The surface this nanobody covers is mostly helical: a stretch near the start of the target chain that is rich in nonpolar side chains, the loop after it, and a following helix bearing glutamates and glutamines. The binder also reaches the target's tail. The target is a DNA-binding helix-turn-helix protein from Amygdalobacter nucleatus, possibly just one domain of it.

Target sequence: MDILQFVDRLNELFRRTQPETELEVERQQAKLPQDKLAKLANISVKTIQQYEQCQKDINQAPVYTLYKLAKVLHCSLEDLIEKVPVVQPGGGK

Starting nanobody: QVQLQESGGGLVQAGDSLRLSCAASGRIHFRFAFGWFRQAPGKEREFVAGISYDGSITHYADFVKGRFTISRDNVKNTVYLQMNSLKPEDTAVYYCAAIRLYFSGGRSWFETYWGQGTQVTVSS

The two are predicted to dock like this:
């Protein structure tokens, strides 16, 4: 119960300031502007913007596109996938 | 991809203090929070304390009653639990946890990564 209260406080404080997509999280962690990521991954800036704005489904991206993004961002393909849980991951009660 | 190693547990007397440490490694970033949990034999694992990535939010279980303090060293990626005024009922295996927060499509959820635990035993 107390963990859910803790998580609720985190969510309340951060809900408007946190990135909505995993791609944006990893890009901000790497401290790369969208245009720099685009250049390094050889992907159009528009495509990156569409993924981060949920205008394109990154889960349907070509595997090679995910590979290039993951390499530039020094993360795994799993780090970039948008996950849609049936129940809360990690067993939160 | 996140690994946690607790240390600092041991056998102490009631009223003593103990400081637990949790070294975090792997891909830790601003979407993570951290916590301490404990599990006594035959009981369910229970939340003790939590701290946000930047330290701005802390939360304690009611039974702590000001006796424990959670803190984090961002440079070392280490989370601490300072435990004061220990009681025999504090005897448990203490687990460090990394809590990965997710936000997507107006929904939020979390995943928990666990350490292997460190034994704290408080004798009367």
């Amino acid at each position: 119960m107390d963990i859910l209260q803790f998580v609720d406080r985190l969510n309340e404080l951060f809900r408007r300031t946190q990135p909505e997509t995993e791609l944006e999280v990893e890009r901000q962690q790497a401290k790369l502007p969208q245009d720099k990521l685009a250049k390094l991954a050889n992907i159009s800036v528009k495509t990156i913007q569409q993924y981060e704005q949920c205008q394109k489904d990154i889960n349907q991206a070509p595997v090679y596109t995910l590979y290039k993004l993951a390499k530039v961002l020094h993360c795994s393909l799993e780090d970039l996938i948008e996950k849609v849980p049936v129940v809360q991951p990690g067993g939160g009660k | 991809q996140v690994q946690l190693q607790e240390s600092g547990g041991g056998l102490v007397q009631a009223g003593d203090s103990l400081r637990l440490s949790c070294a975090a490694s792997g891909r830790i970033h601003f979407r993570f929070a951290f916590g301490w949990f404990r599990q006594a034999p035959g009981k369910e694992r229970e939340f003790v304390a939590g701290i946000s990535y930047d330290g701005s939010i802390t939360h304690y279980a009611d039974f702590v009653k000001g006796r424990f303090t959670i803190s984090r060293d961002n440079v070392k990626n280490t989370v601490y639990l300072q435990m004061n005024s220990l009681k025999p009922e504090d005897t448990a295996v203490y687990y460090c946890a990394a809590i990965r927060l997710y936000f997507s499509g107006g929904r939020s959820w979390f995943e928990t990564y666990w350490g292997q635990g460190t034994q704290v035993t408080v004798s009367s």

All structures and binding effects here are computed rather than measured, so they may be mistaken. Residues are numbered sequentially along each chain, with no antibody numbering scheme. Every substitution is in the binder, and each mutant is compared with the reference, the best design so far, which at first is the starting nanobody.

What happens on changing arginine 31 to leucine? This CDR1 arginine forms a salt bridge with the target's Glu22, hydrogen-bonds to the backbone of Pro19 and rests against Val25. The mutant is predicted to bind more tightly and becomes the reference. Leu31 gives up the polar interactions and lies against the target's Phe14 and Pro19. These nonpolar neighbors probably suit a compact hydrocarbon side chain better than a charged one.

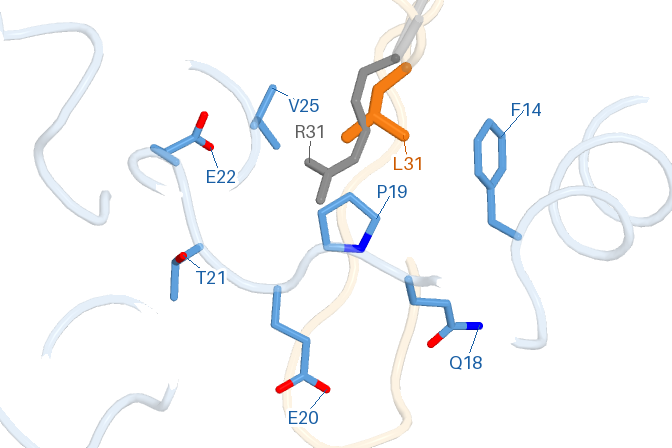
Arginine 31 to leucine near the target's Phe14, Pro19, Glu22 and Val25, with the old side chain gray, the new one orange and target residues blue. Throughout, dashed lines are the polar contacts of just the one model drawn; the discussion ignores those that don't recur across predictions.

How does serine 108 to threonine fare? In CDR3, Ser108 hydrogen-bonds to the target's Asn11. The substitution is computed to be favorable and is carried forward. Thr108 keeps the hydrogen bond and also packs against the same asparagine. Threonine is serine with an added methyl group, so it likely fills a little more space while leaving the hydroxyl in position.

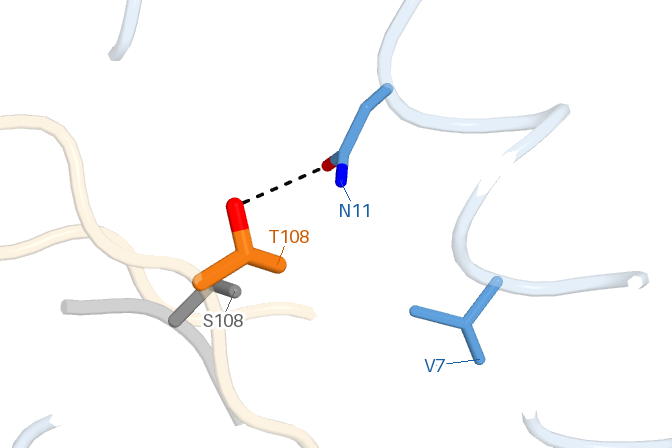
Serine 108 to threonine, with the target's Val7 and Asn11.

What about leucine 101 to phenylalanine? This CDR3 leucine sits against the target's Leu10 and Phe14. Predicted binding stays about the same, so the reference stands. The ring keeps both contacts and reaches the target's Val7, but the binder's Thr108 loses its hold on Asn11. Gains and losses may simply cancel.

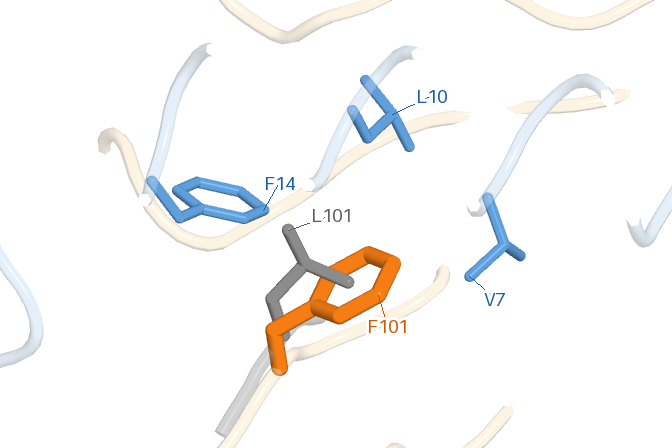
Leucine 101 to phenylalanine, with the target's Val7, Leu10 and Phe14.

What follows from serine 104 to arginine? Ser104, in CDR3, only grazes the target's Glu20. This mutant is predicted to bind more weakly and is set aside. Yet Arg104 makes a salt bridge with the target's Glu82 and a hydrogen bond to the backbone of Glu20. The contacts do not explain the result, though immobilizing a long side chain and stripping water from its charge can cost more than such bonds return.

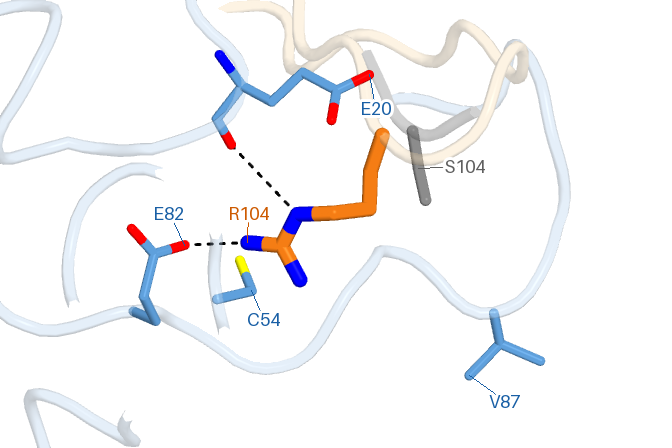
Serine 104 to arginine, with the target's Glu20, Glu82 and Val87.

Does changing histidine 29 to aspartate matter? The CDR1 histidine leans on the target's Val25. The computed effect is roughly neutral, and histidine stays. Asp29 still touches Val25 but brings a negative charge close to the target's Glu22 and Glu26. Any repulsion may be offset by new contacts from the binder's Arg27 to the target's Cys75 and from its Phe30 to the target's Gln29.

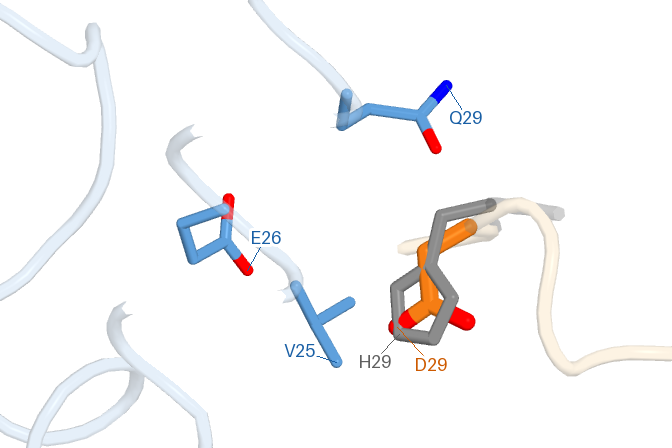
Histidine 29 to aspartate, with the target's Val25, Glu26 and Gln29.

What comes of combining leucine 101 to isoleucine, tyrosine 102 to tryptophan and serine 104 to threonine? Leu101 contacts the target's Leu10 and Phe14, while Tyr102 and Ser104 just brush its Glu22 and Glu20, respectively. Together the substitutions are computed to be strongly unfavorable, and none is kept. Ile101 retains only Leu10, and neither Trp102 nor Thr104 finds a lasting partner. The binder's Phe30 also leaves the target's Phe14. Poorer coverage of that ring is a plausible cause, but no single substitution can be blamed.

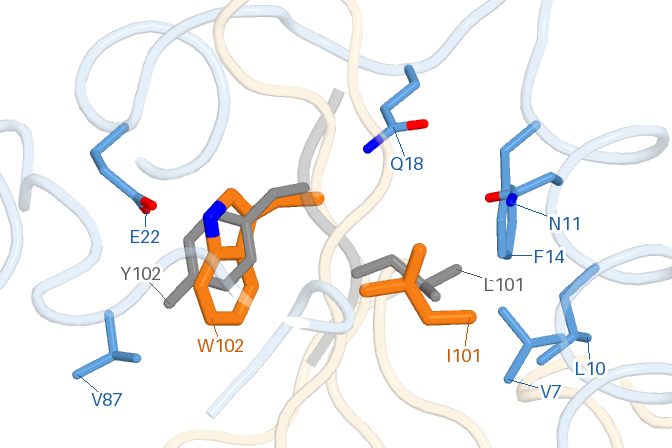
Leucine 101 to isoleucine and tyrosine 102 to tryptophan, with the target's Leu10, Phe14 and Glu22.

Where does threonine 108 to asparagine lead? Thr108 both packs against the target's Asn11 and hydrogen-bonds to it. Much weaker binding is predicted, so threonine remains. Asn108 touches Asn11 without the hydrogen bond, and the binder's Phe103 and Gly105 lose contacts with the target's Pro19 and Glu20. Since serine and threonine both make the bond, the geometry seems to call for a hydroxyl close to the backbone.

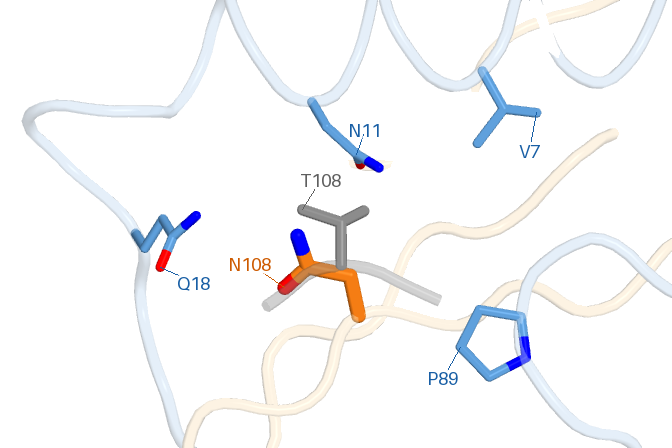
Threonine 108 to asparagine, with the target's Val7, Asn11 and Gln18.

What is the effect of alanine 33 to serine? The methyl group of this CDR1 alanine meets the target's Phe6 and Leu10. The substitution is computed to be highly unfavorable and is dropped. Ser33 keeps only Phe6, and the binder's Phe30, Leu31 and Leu101 all lose the target's Phe14, although its Ser52 now touches that ring. A hydroxyl may be hard to accommodate in this close, nonpolar spot, unsettling the packing around it.

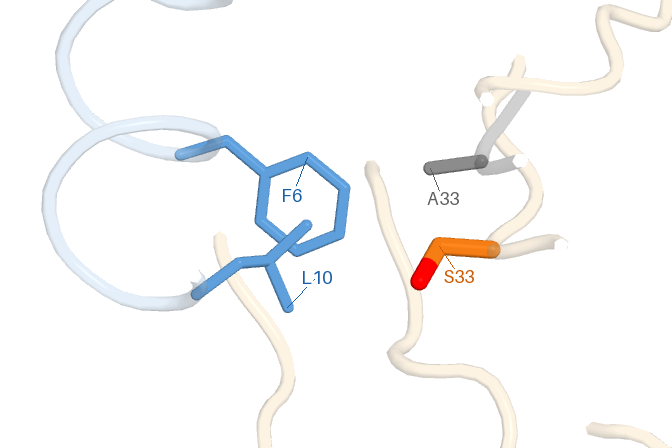
Alanine 33 to serine, with the target's Phe6 and Leu10.

How do alanine 33 to glycine, arginine 107 to methionine and glutamate 111 to aspartate fare together? Ala33 contacts the target's Phe6 and Leu10, whereas the two CDR3 residues have no persistent target partner. The mutant is predicted to bind far more tightly, and all three substitutions enter the reference.

The new residues themselves touch little: Gly33 skims the target's Leu10, Asp111 skims its Val86, and Met107 has no stable contact. Elsewhere, the target's Gln29 gains packing from the binder's His29 and hydrogen bonds from Tyr53 and the Phe30 backbone. The loops may have settled into a better fit, but similar Gln29 contacts arose with Phe101 without a net gain. The credit belongs to the three substitutions as a group.

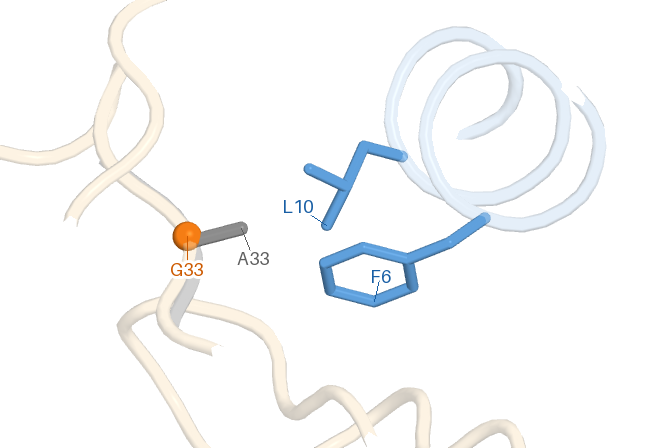
Alanine 33 to glycine, with the target's Phe6 and Leu10.

What results from phenylalanine 30 to threonine, phenylalanine 34 to tyrosine and tyrosine 102 to leucine? Phe30 lies against the target's Phe14, Pro19, Val25, Gln28 and Gln29, and its backbone hydrogen-bonds to Gln29. Phe34 and Tyr102 only skirt the target's Phe6 and Glu22, respectively. This combination is predicted to bind much more weakly and is discarded. Thr30 is left with a faint touch on Val25, and the binder's Leu31 loses the target's Phe14, Pro19 and Val25. Tyr34 remains marginal, while Leu102 finds the target's Val84. Loss of the CDR1 packing is a likely cause, though the substitutions are not separated.

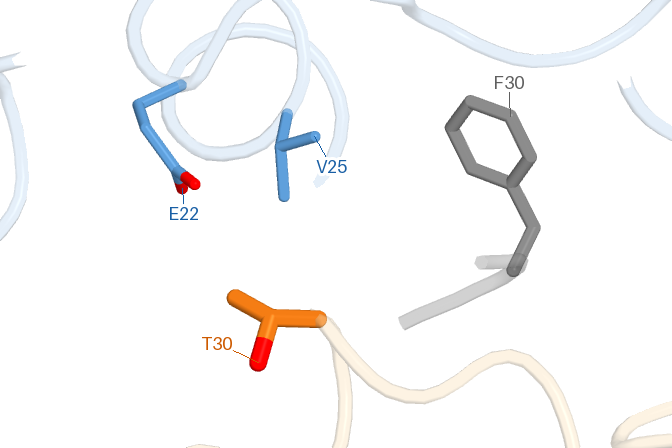
Phenylalanine 30 to threonine near the target's Glu22 and Val25, with the old binder laid onto the new pose.

And phenylalanine 110 to leucine? This CDR3 ring covers the target's Ile3, Leu4 and Val7. The change is computed to be unfavorable, leaving the reference as it is. Leu110 reaches only Val7, and the binder's Ile99 comes away from the target's Ile3 and Phe6. The smaller side chain may support the surrounding packing less well than a broad ring.

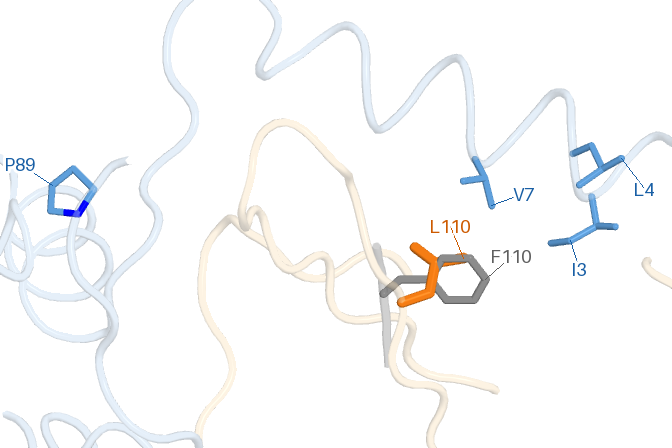
Phenylalanine 110 to leucine, with the target's Ile3, Leu4 and Val7.

What happens with serine 52 to tyrosine, threonine 58 to isoleucine and glycine 105 to glutamate? In CDR2, Ser52 lightly touches the target's Phe6, Leu10 and Leu13, and the Thr58 backbone hydrogen-bonds to its Arg9. In CDR3, Gly105 makes a backbone hydrogen bond to the target's Glu20. The mutant is predicted to bind far more weakly and goes no further. Its position on the target cannot be modelled reliably, so new contacts are unknown. Crowding by tyrosine, or a new negative charge near the target's Glu20, are only guesses at the cause.

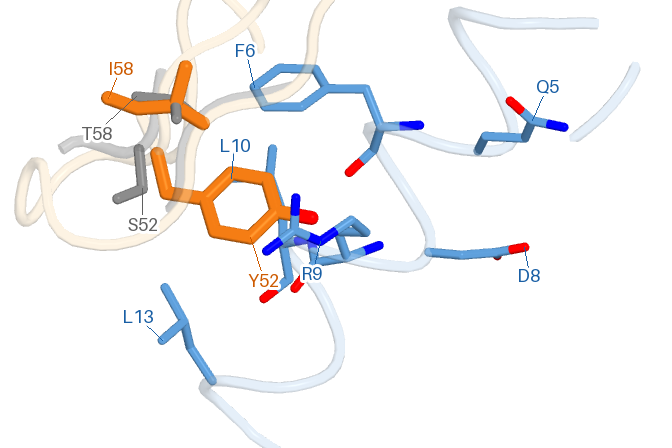
Serine 52 to tyrosine and threonine 58 to isoleucine near the target's Phe6, Arg9, Leu10 and Leu13, with the mutant laid onto the earlier design's pose.

What does aspartate 111 to isoleucine do? Asp111 makes only a glancing contact with the target's Val86. The computed effect is strongly unfavorable, and aspartate is retained. Ile111 packs against the target's Gln88, but the binder's Phe30 and Tyr53 lose their hydrogen bonds to Gln29. This suggests that position 111 acts indirectly, perhaps through loop shape or the seating of the whole binder.

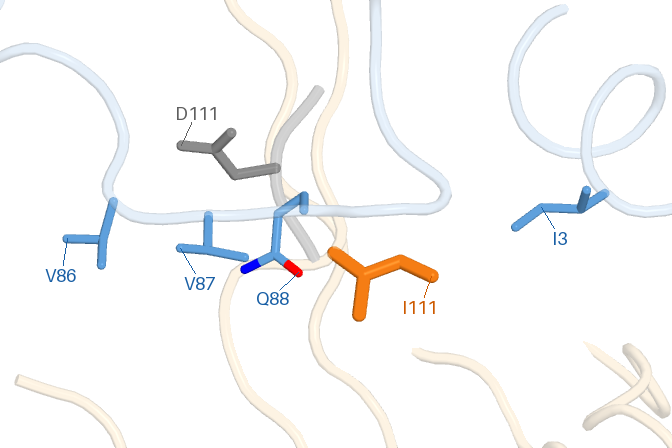
Aspartate 111 to isoleucine, with the target's Val86, Val87 and Gln88.

How about aspartate 111 to asparagine? This exchanges the carboxylate beside the target's Val86 for a neutral amide of similar shape. Binding is predicted to be weaker, so the reference is unchanged. Asn111 packs on Val86 and hydrogen-bonds to its backbone, and CDR3 gains further contacts with the target's tail. However, the same Gln29 hydrogen bonds disappear, as does the one from the binder's Gly105 to the target's Glu20. Both uncharged replacements fall short, which suggests that the negative charge helps maintain the fit.

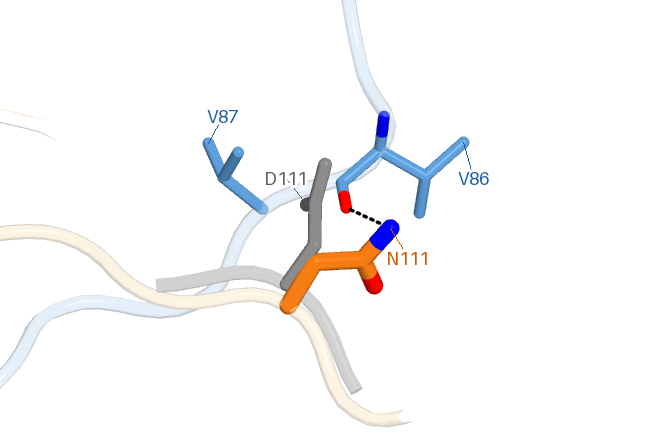
Aspartate 111 to asparagine, with the target's Val86 and Val87.

What follows from phenylalanine 30 to tryptophan, phenylalanine 34 to asparagine and serine 104 to asparagine? Phe30 spans the target's patch from Phe14 to Gln29, while Phe34 and Ser104 scarcely reach its Phe6 and Glu20, respectively. The set is computed to be very unfavorable and is not adopted. Trp30 keeps most of the patch but loses Gln29, and both asparagines stay peripheral. The binder's Tyr53 and Gly105 also lose their hydrogen bonds to the target. The larger ring may fit poorly, or Asn34 may weaken the nanobody's own packing; this mutant cannot distinguish the possibilities.

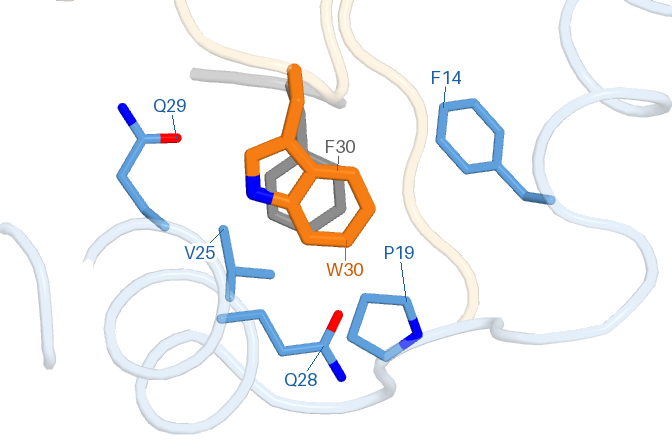
Phenylalanine 30 to tryptophan, with the target's Phe14, Pro19, Val25, Gln28 and Gln29.

How does phenylalanine 110 to tyrosine compare? Phe110 rests on the target's Ile3, Leu4 and Val7. Predicted binding is essentially unchanged, and phenylalanine stays. Tyr110 packs only against Val7, just as leucine did, so direct contacts do not explain why the two differ. The aromatic ring may be what preserves the neighboring packing.

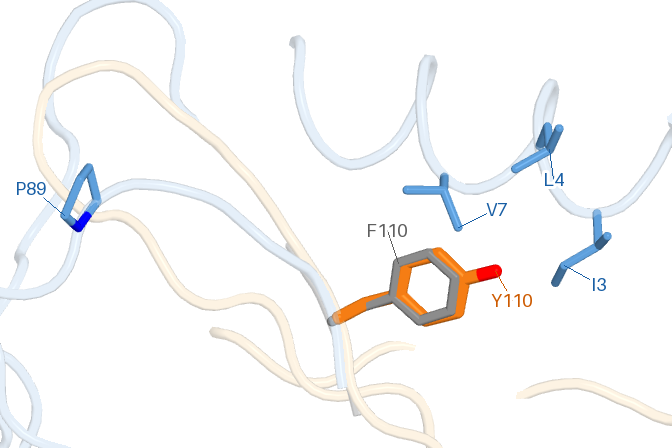
Phenylalanine 110 to tyrosine, with the target's Ile3, Leu4 and Val7.

What comes of histidine 59 to tyrosine? This CDR2 histidine lies against the target's Phe6 and Arg9. The substitution is computed to make little difference and is not carried forward. Tyr59 keeps both contacts and adds the target's Met1 and Gln5, while the binder's Thr58 loses its backbone hydrogen bond to Arg9. The wider packing may just balance the lost bond.

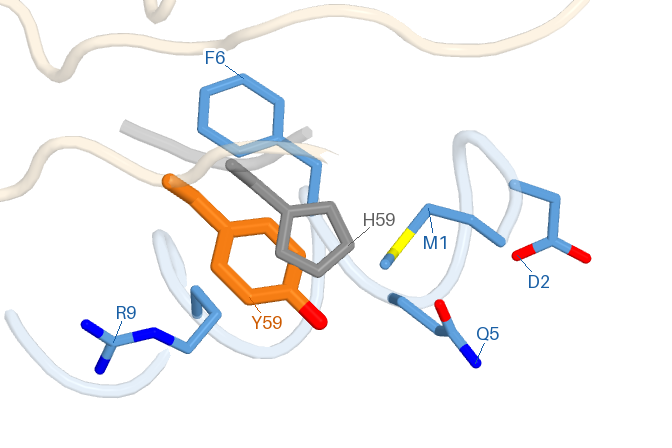
Histidine 59 to tyrosine, with the target's Met1, Gln5, Phe6 and Arg9.

The best design overall carries arginine 31 to leucine, alanine 33 to glycine, arginine 107 to methionine, serine 108 to threonine and glutamate 111 to aspartate. It is predicted to bind far more tightly than the starting nanobody, and its interface is modelled with confidence.

Final nanobody: QVQLQESGGGLVQAGDSLRLSCAASGRIHFLFGFGWFRQAPGKEREFVAGISYDGSITHYADFVKGRFTISRDNVKNTVYLQMNSLKPEDTAVYYCAAIRLYFSGGMTWFDTYWGQGTQVTVSS

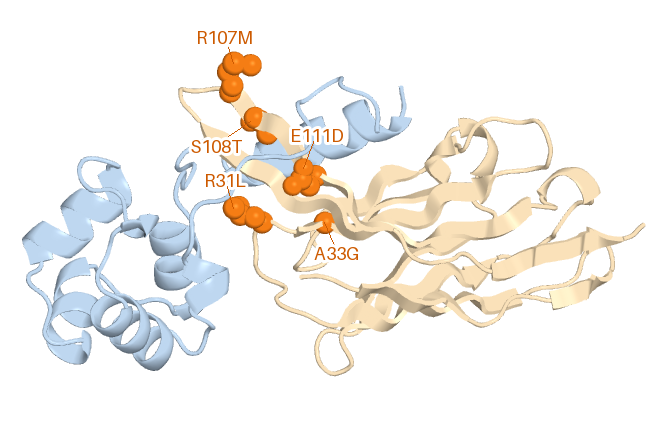
The whole final complex, with the target pale blue, the binder pale orange and the side chains that differ from the start as orange spheres.

For this target, the predictions favor nonpolar coverage of two adjoining patches. The one around the target's Phe14, Pro19 and Val25 is met by the binder's Phe30, Leu31, Leu101 and Phe103, with leucine preferred to arginine at 31 and either leucine or phenylalanine serving at 101. The one around the target's Ile3, Phe6 and Val7 is met by Phe37, Phe47, Ile99 and an aromatic ring at 110.

Among polar contacts, the predictions favor a short hydroxyl side chain at binder position 108, preferably threonine, facing the target's Asn11. The best design also has salt bridges from Arg27 and Arg100 to the target's Glu26 and Glu22, and hydrogen bonds to its Arg9, Glu20 and Gln29. Binder position 111 does better with aspartate than with either neutral residue tried, and 33 seems to want a tiny side chain or none, with glycine tested only alongside other substitutions. Positions 29 and 59 tolerate the alternatives tried.

The predictions argue against serine at 33, arginine at 104, asparagine at 108, leucine at 110, and isoleucine or asparagine at 111. They also caution against valuing a new salt bridge or an extra contact with the target's tail without checking what the rest of the interface gives up.